Substitutions in a nanobody against a Clostridium DUF2922 domain-containing protein

Target, the DUF2922 domain-containing protein from Clostridium: MEKTLSMKFIDEKGKKVNMSISEIKDDLTEEQISTLMDVILAKKAAFKLDDPLVAKDSAQIVERTVNEVYKA

Starting nanobody (both chains numbered sequentially): QVQLVESGGGVVQAGGSLRLSCAASGSDSFRVFMAWYRQAPGNVRRLVAAILLDGITLNYEDSVRGRFTISRDNAENTVSLQMNSLKPEDTAIYYCNVRAFNFELLKASESWGQGTQVTVSS

All structures and outcomes here came from computed predictions, and no affinity was measured.

Mutant 1. T57->N changed a CDR2 residue that lay against target F47. The prediction was essentially unchanged, and the substitution was not kept. The asparagine only grazed target N18 and M19, suggesting that the threonine's contact had contributed little.

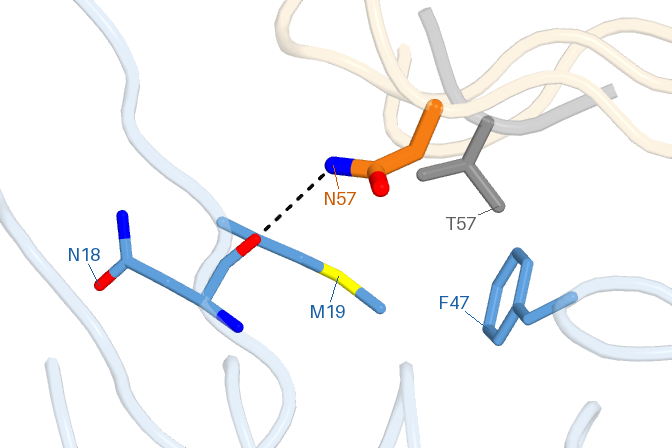
T57->N near target N18, M19 and F47, with the old side chain gray, the new one orange and target residues blue. Dashes in these pictures mark polar contacts in a single prediction; the text goes by what most predictions agree on, which may be fewer bonds.

Mutant 2. L53->F replaced a CDR2 leucine resting on target I21 and I40. A predicted gain made this the working design. The ring kept those contacts and reached target M19, probably filling this hydrophobic patch better. The pose also shifted, bringing binder framework L47 onto target F47 and binder T57 onto target L49, so the benefit may not have been purely local.

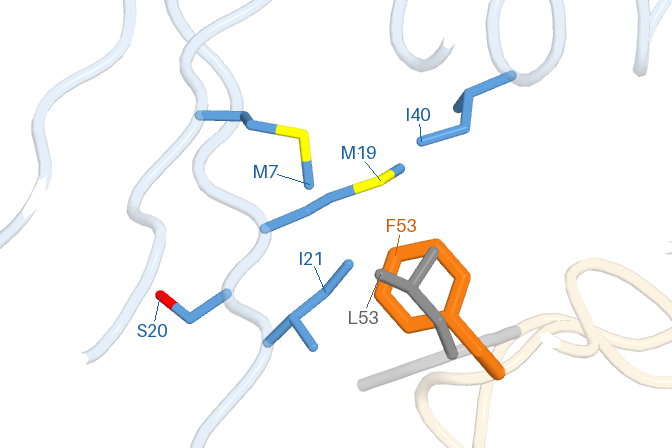
L53->F with target M19, I21 and I40.

Mutant 3. R99->T, in CDR3, removed an arginine that had no stable target contact in the working design. The result was a predicted gain, and it was carried forward. The threonine packed against target K43 and hydrogen-bonded to it, while binder L58 formed a backbone hydrogen bond with target D50. A small neutral hydroxyl plausibly suited the lysine better than another positive charge.

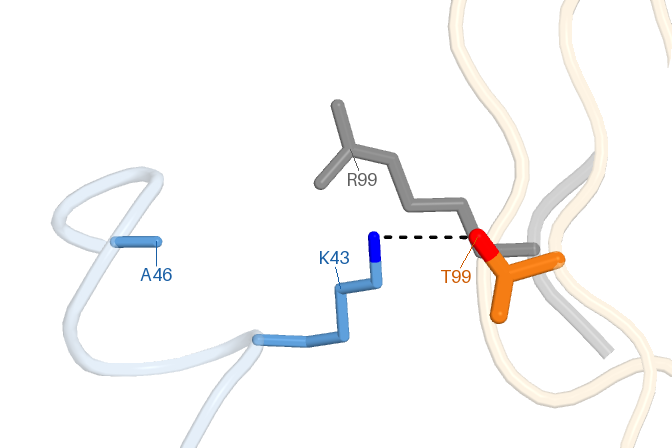
R99->T beside target K43 and A46.

Mutant 4. A108->S altered a CDR3 alanine touching target V39. It made no appreciable predicted difference and was set aside. The serine held no lasting contact, so this small hydrophobic touch appeared dispensable.

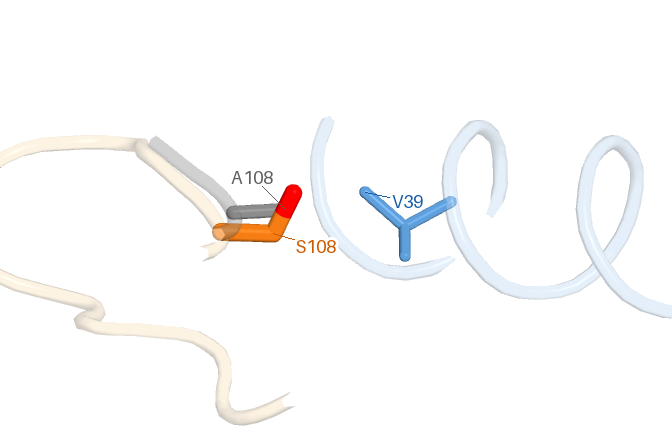
A108->S beside target V39.

Mutant 5. L106->E put an acid in place of a CDR3 leucine lying along target E31, Q32 and T35. The prediction held level, and the working design stood. The glutamate still touched E31 and Q32 but left T35. Its charge was tolerated close to E31, perhaps because water could screen the repulsion.

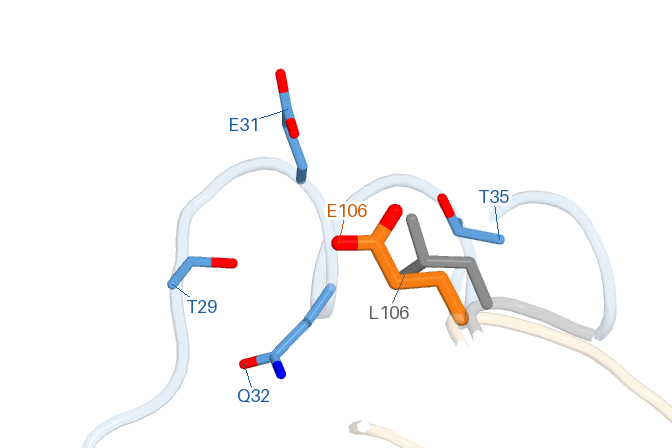
L106->E with target E31, Q32 and T35.

Mutant 6. F33->Y added a hydroxyl to the CDR1 ring that met target K43, F47 and L49. Neither a gain nor a loss was predicted, so phenylalanine stayed. The tyrosine kept K43 and F47 but lost L49. New packing by binder V32 on target V39, I40 and K43 may have offset that.

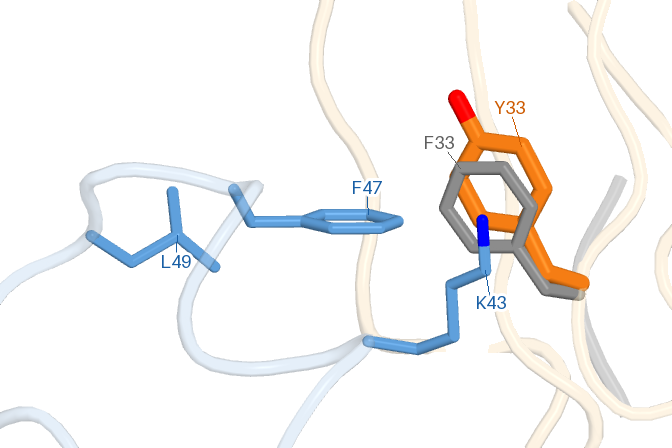
F33->Y with target K43, F47 and L49.

Mutant 7. F103->T replaced a CDR3 ring that packed on target L28, Q32 and L36, at a position whose backbone hydrogen-bonded to Q32. A predicted loss ruled it out. The threonine preserved everything there except the L36 contact, which it was probably too short to make. Binder L58 also lost its backbone pairing with target D50.

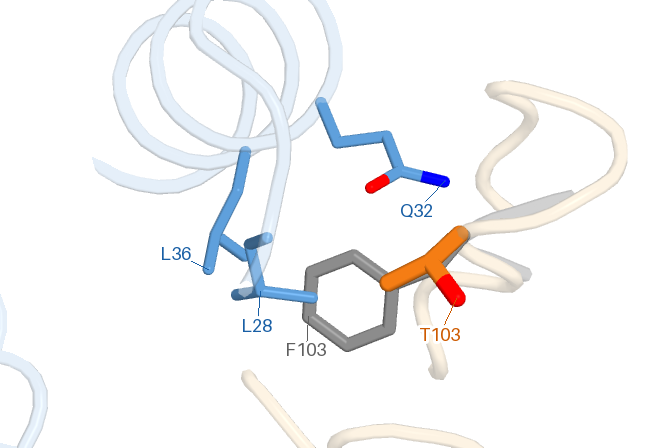
F103->T with target L28, Q32 and L36.

Mutant 8. F103->I placed an aliphatic side chain at the same site against target L28, Q32 and L36. The predicted loss was large, and the mutant was dropped. Isoleucine also missed L36, suggesting that hydrophobicity could not replace the ring's reach. The local contacts did not explain why it fared worse than threonine.

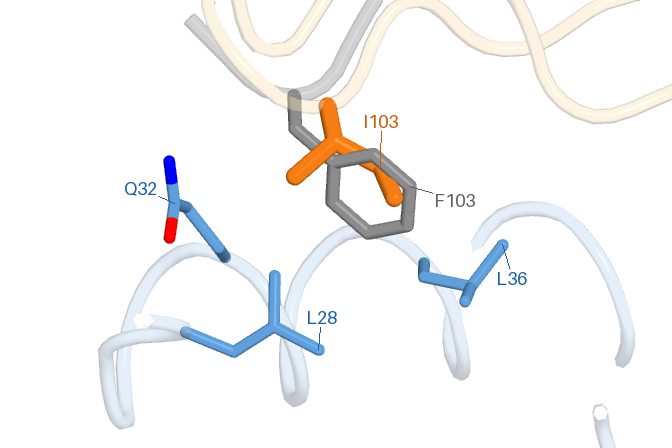
F103->I with target L28, Q32 and L36.

Mutant 9. F53->M exchanged the ring covering target M19, I21 and I40 for a flexible chain. This brought a predicted loss, and F53 was retained. Methionine held M19 and I40 but let go of I21. Like the original leucine, it seemed to cover only part of the patch that phenylalanine spanned.

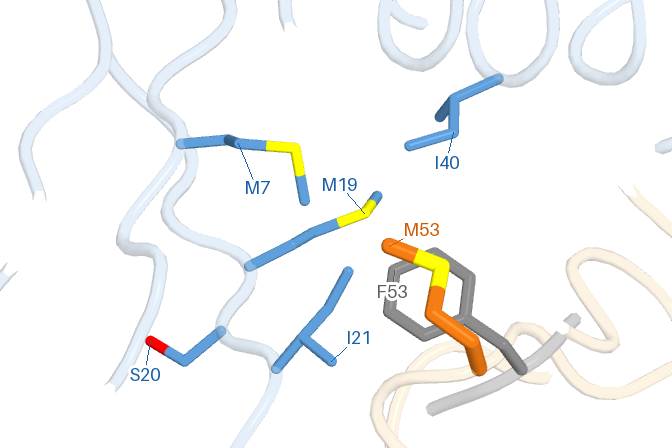
F53->M with target M19, I21 and I40.

Mutant 10. F101->R replaced the CDR3 ring seated on target T35, L36 and V39. It was rejected after a large predicted loss. The complex could not be modelled reliably, so no new contacts could be assigned. Burying a charge against this mostly nonpolar helix face was a likely obstacle.

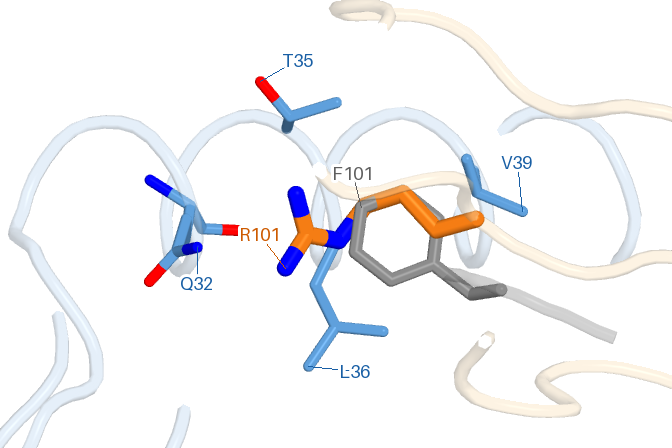
F101->R with target T35, L36 and V39.

Mutant 11. F101->Y added a hydroxyl to that same ring on target T35, L36 and V39. The mutant was predicted to be on a par with the working design and was not adopted. Tyrosine stayed on T35 and L36, gave up V39 and hydrogen-bonded to the backbone of target Q32. The site apparently accepted a polar tip on an uncharged aromatic ring.

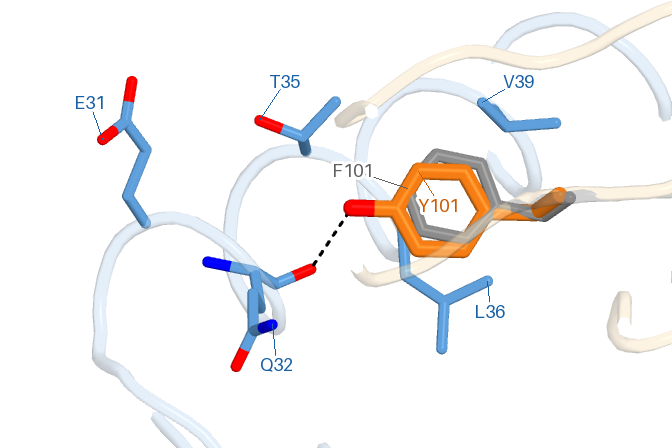
F101->Y with target Q32, T35, L36 and V39.

Mutant 12. F30->I changed a CDR1 ring bridging target I21 and L36. A predicted loss followed, leaving the working design as it was. Isoleucine reached only I21, and binder F33, L52 and T57 all came away from target L49. Those wider changes may have contributed to the cost.

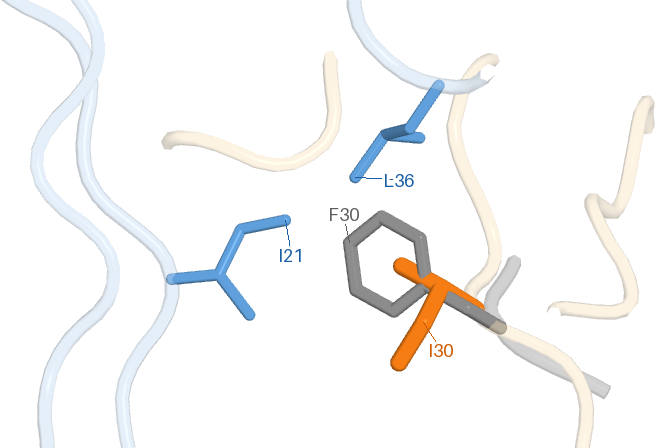
F30->I with target I21 and L36.

Mutant 13. F30->P put proline in place of the same ring on target I21 and L36. The prediction scarcely moved, and F30 was left in place. Proline also touched only I21, but the binder's contacts with target L49 survived. Losing L36 therefore could not by itself explain the isoleucine result.

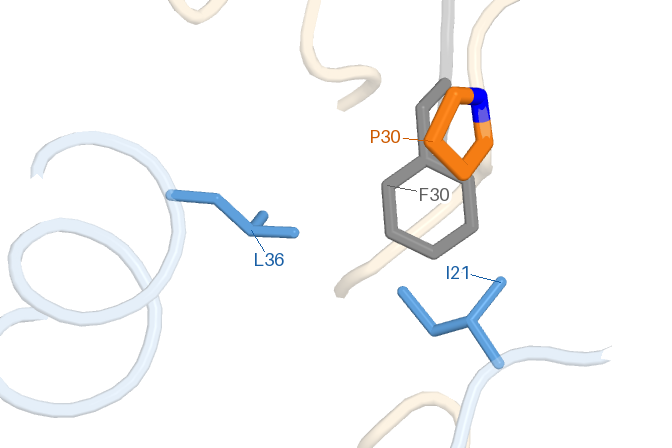
F30->P with target I21 and L36.

Mutant 14. N59->P removed a CDR2 asparagine that hydrogen-bonded to the backbone of target F47 and K48 and packed on K48 and L49. The mutant showed a predicted loss and was discarded. Only the L49 contact remained. Proline has no hydrogen-bond donor, so it probably left this target loop less firmly anchored.

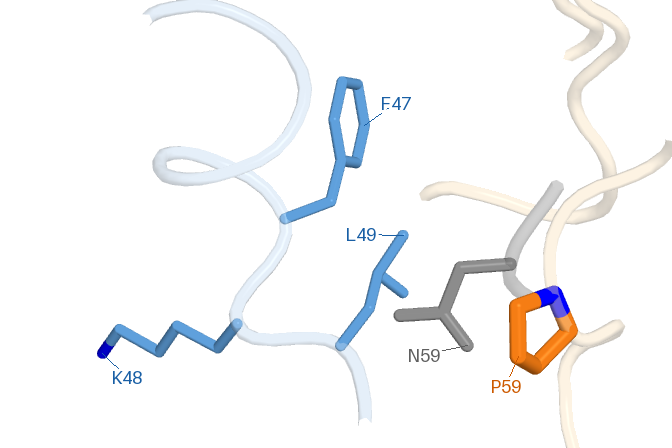
N59->P with target F47, K48 and L49.

Mutant 15. T57->N was tried again, now with F53 and T99 present and the threonine lying against target K44, L49 and D50. It gave a predicted gain and became the working design. The asparagine traded that packing for a hydrogen bond to K44. The intervening substitutions had apparently positioned the loop so that the amide could find a partner it lacked in mutant 1.

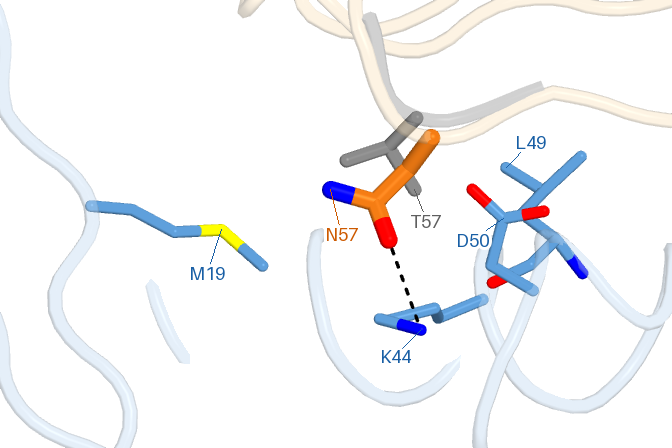
T57->N with target K44, L49 and D50.

Mutant 16. N57->Y replaced the amide bonded to target K44 with an aromatic ring. A loss was predicted, so asparagine remained. Tyrosine spread over target M19, L49, D50 and D51 but lacked the K44 bond. In this pose, a well-placed polar contact seemed to be worth more than broader packing.

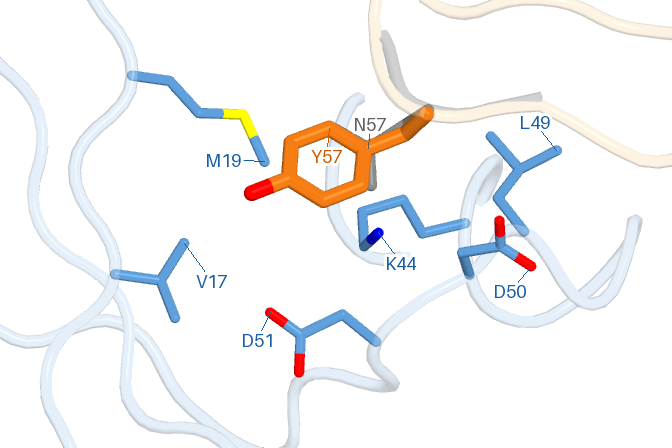
N57->Y with target M19, K44, L49, D50 and D51.

Mutant 17. A50->S altered a CDR2 alanine that only brushed target L49. The outcome was a large predicted loss, and the alanine was kept. The serine hydrogen-bonded to the backbone of target A46, but binder F33 lost target F47 and L49, and binder L47 lost target F47. The new bond may have favored a loop arrangement with poorer hydrophobic packing.

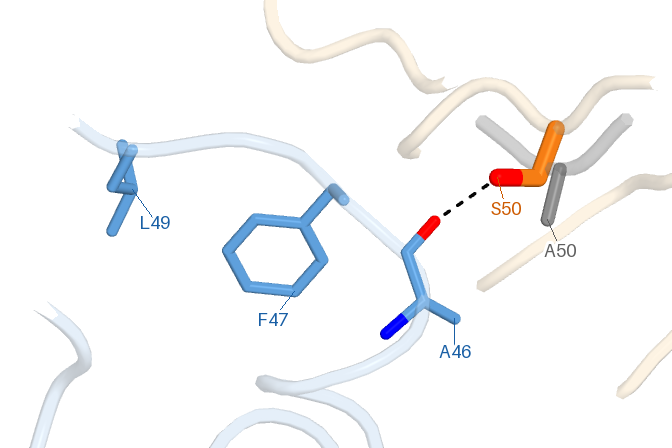
A50->S with target A46, F47 and L49.

Mutant 18. L52->R replaced a CDR2 leucine packed on target M19 and L49. A large predicted loss excluded it. The arginine touched target M19 and F47 instead, and binder N57 lost its bond to target K44. A long, positive side chain probably fitted poorly among these nonpolar residues and the nearby lysines.

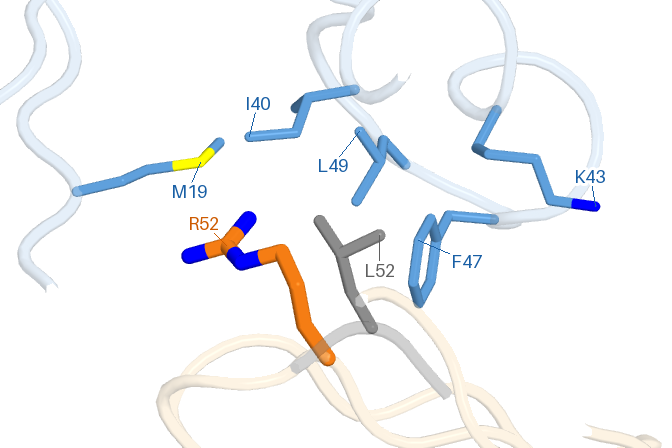
L52->R with target M19, K43, F47 and L49.

The best design was mutant 15, carrying L53->F + R99->T + T57->N. It showed a large predicted gain over the starting nanobody, and its interface was modelled with confidence.

Final sequence: QVQLVESGGGVVQAGGSLRLSCAASGSDSFRVFMAWYRQAPGNVRRLVAAILFDGINLNYEDSVRGRFTISRDNAENTVSLQMNSLKPEDTAIYYCNVTAFNFELLKASESWGQGTQVTVSS

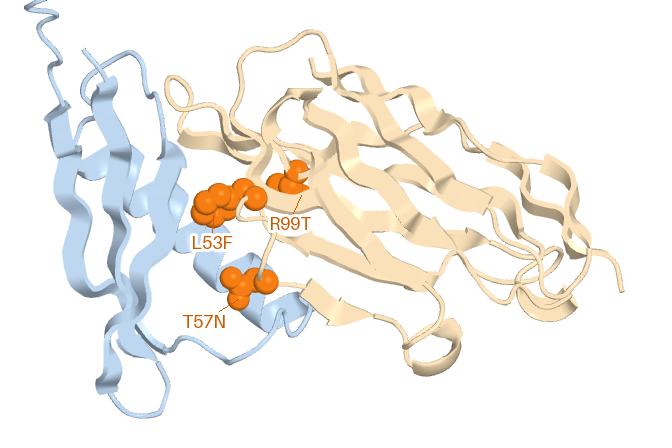
The final complex, with the target pale blue, the binder pale orange and the side chains that differ from the start shown as orange spheres.

Overall, the predictions favored aromatic rings on the target's hydrophobic surface: binder F53 across target M19, I21 and I40, binder F103 reaching target L36, and phenylalanine or tyrosine at binder 101 on target T35 and L36. Around target F47 and L49, they favored keeping binder A50 small and nonpolar, L52 hydrophobic and position 33 aromatic.

The preferred polar contacts came from compact, neutral side chains: binder T99 to target K43, binder N59 to the backbone of target F47 and K48, and, once the pose allowed it, binder N57 to target K44. Binder positions 106 and 108 tolerated the polar residues tried, while position 30 accepted proline but not isoleucine.

In the binder, the predictions argued against arginine at 52, 99 or 101, smaller side chains at 53 or 103, tyrosine at 57, proline at 59, and serine at 50, where an added hydrogen bond came with disrupted packing nearby.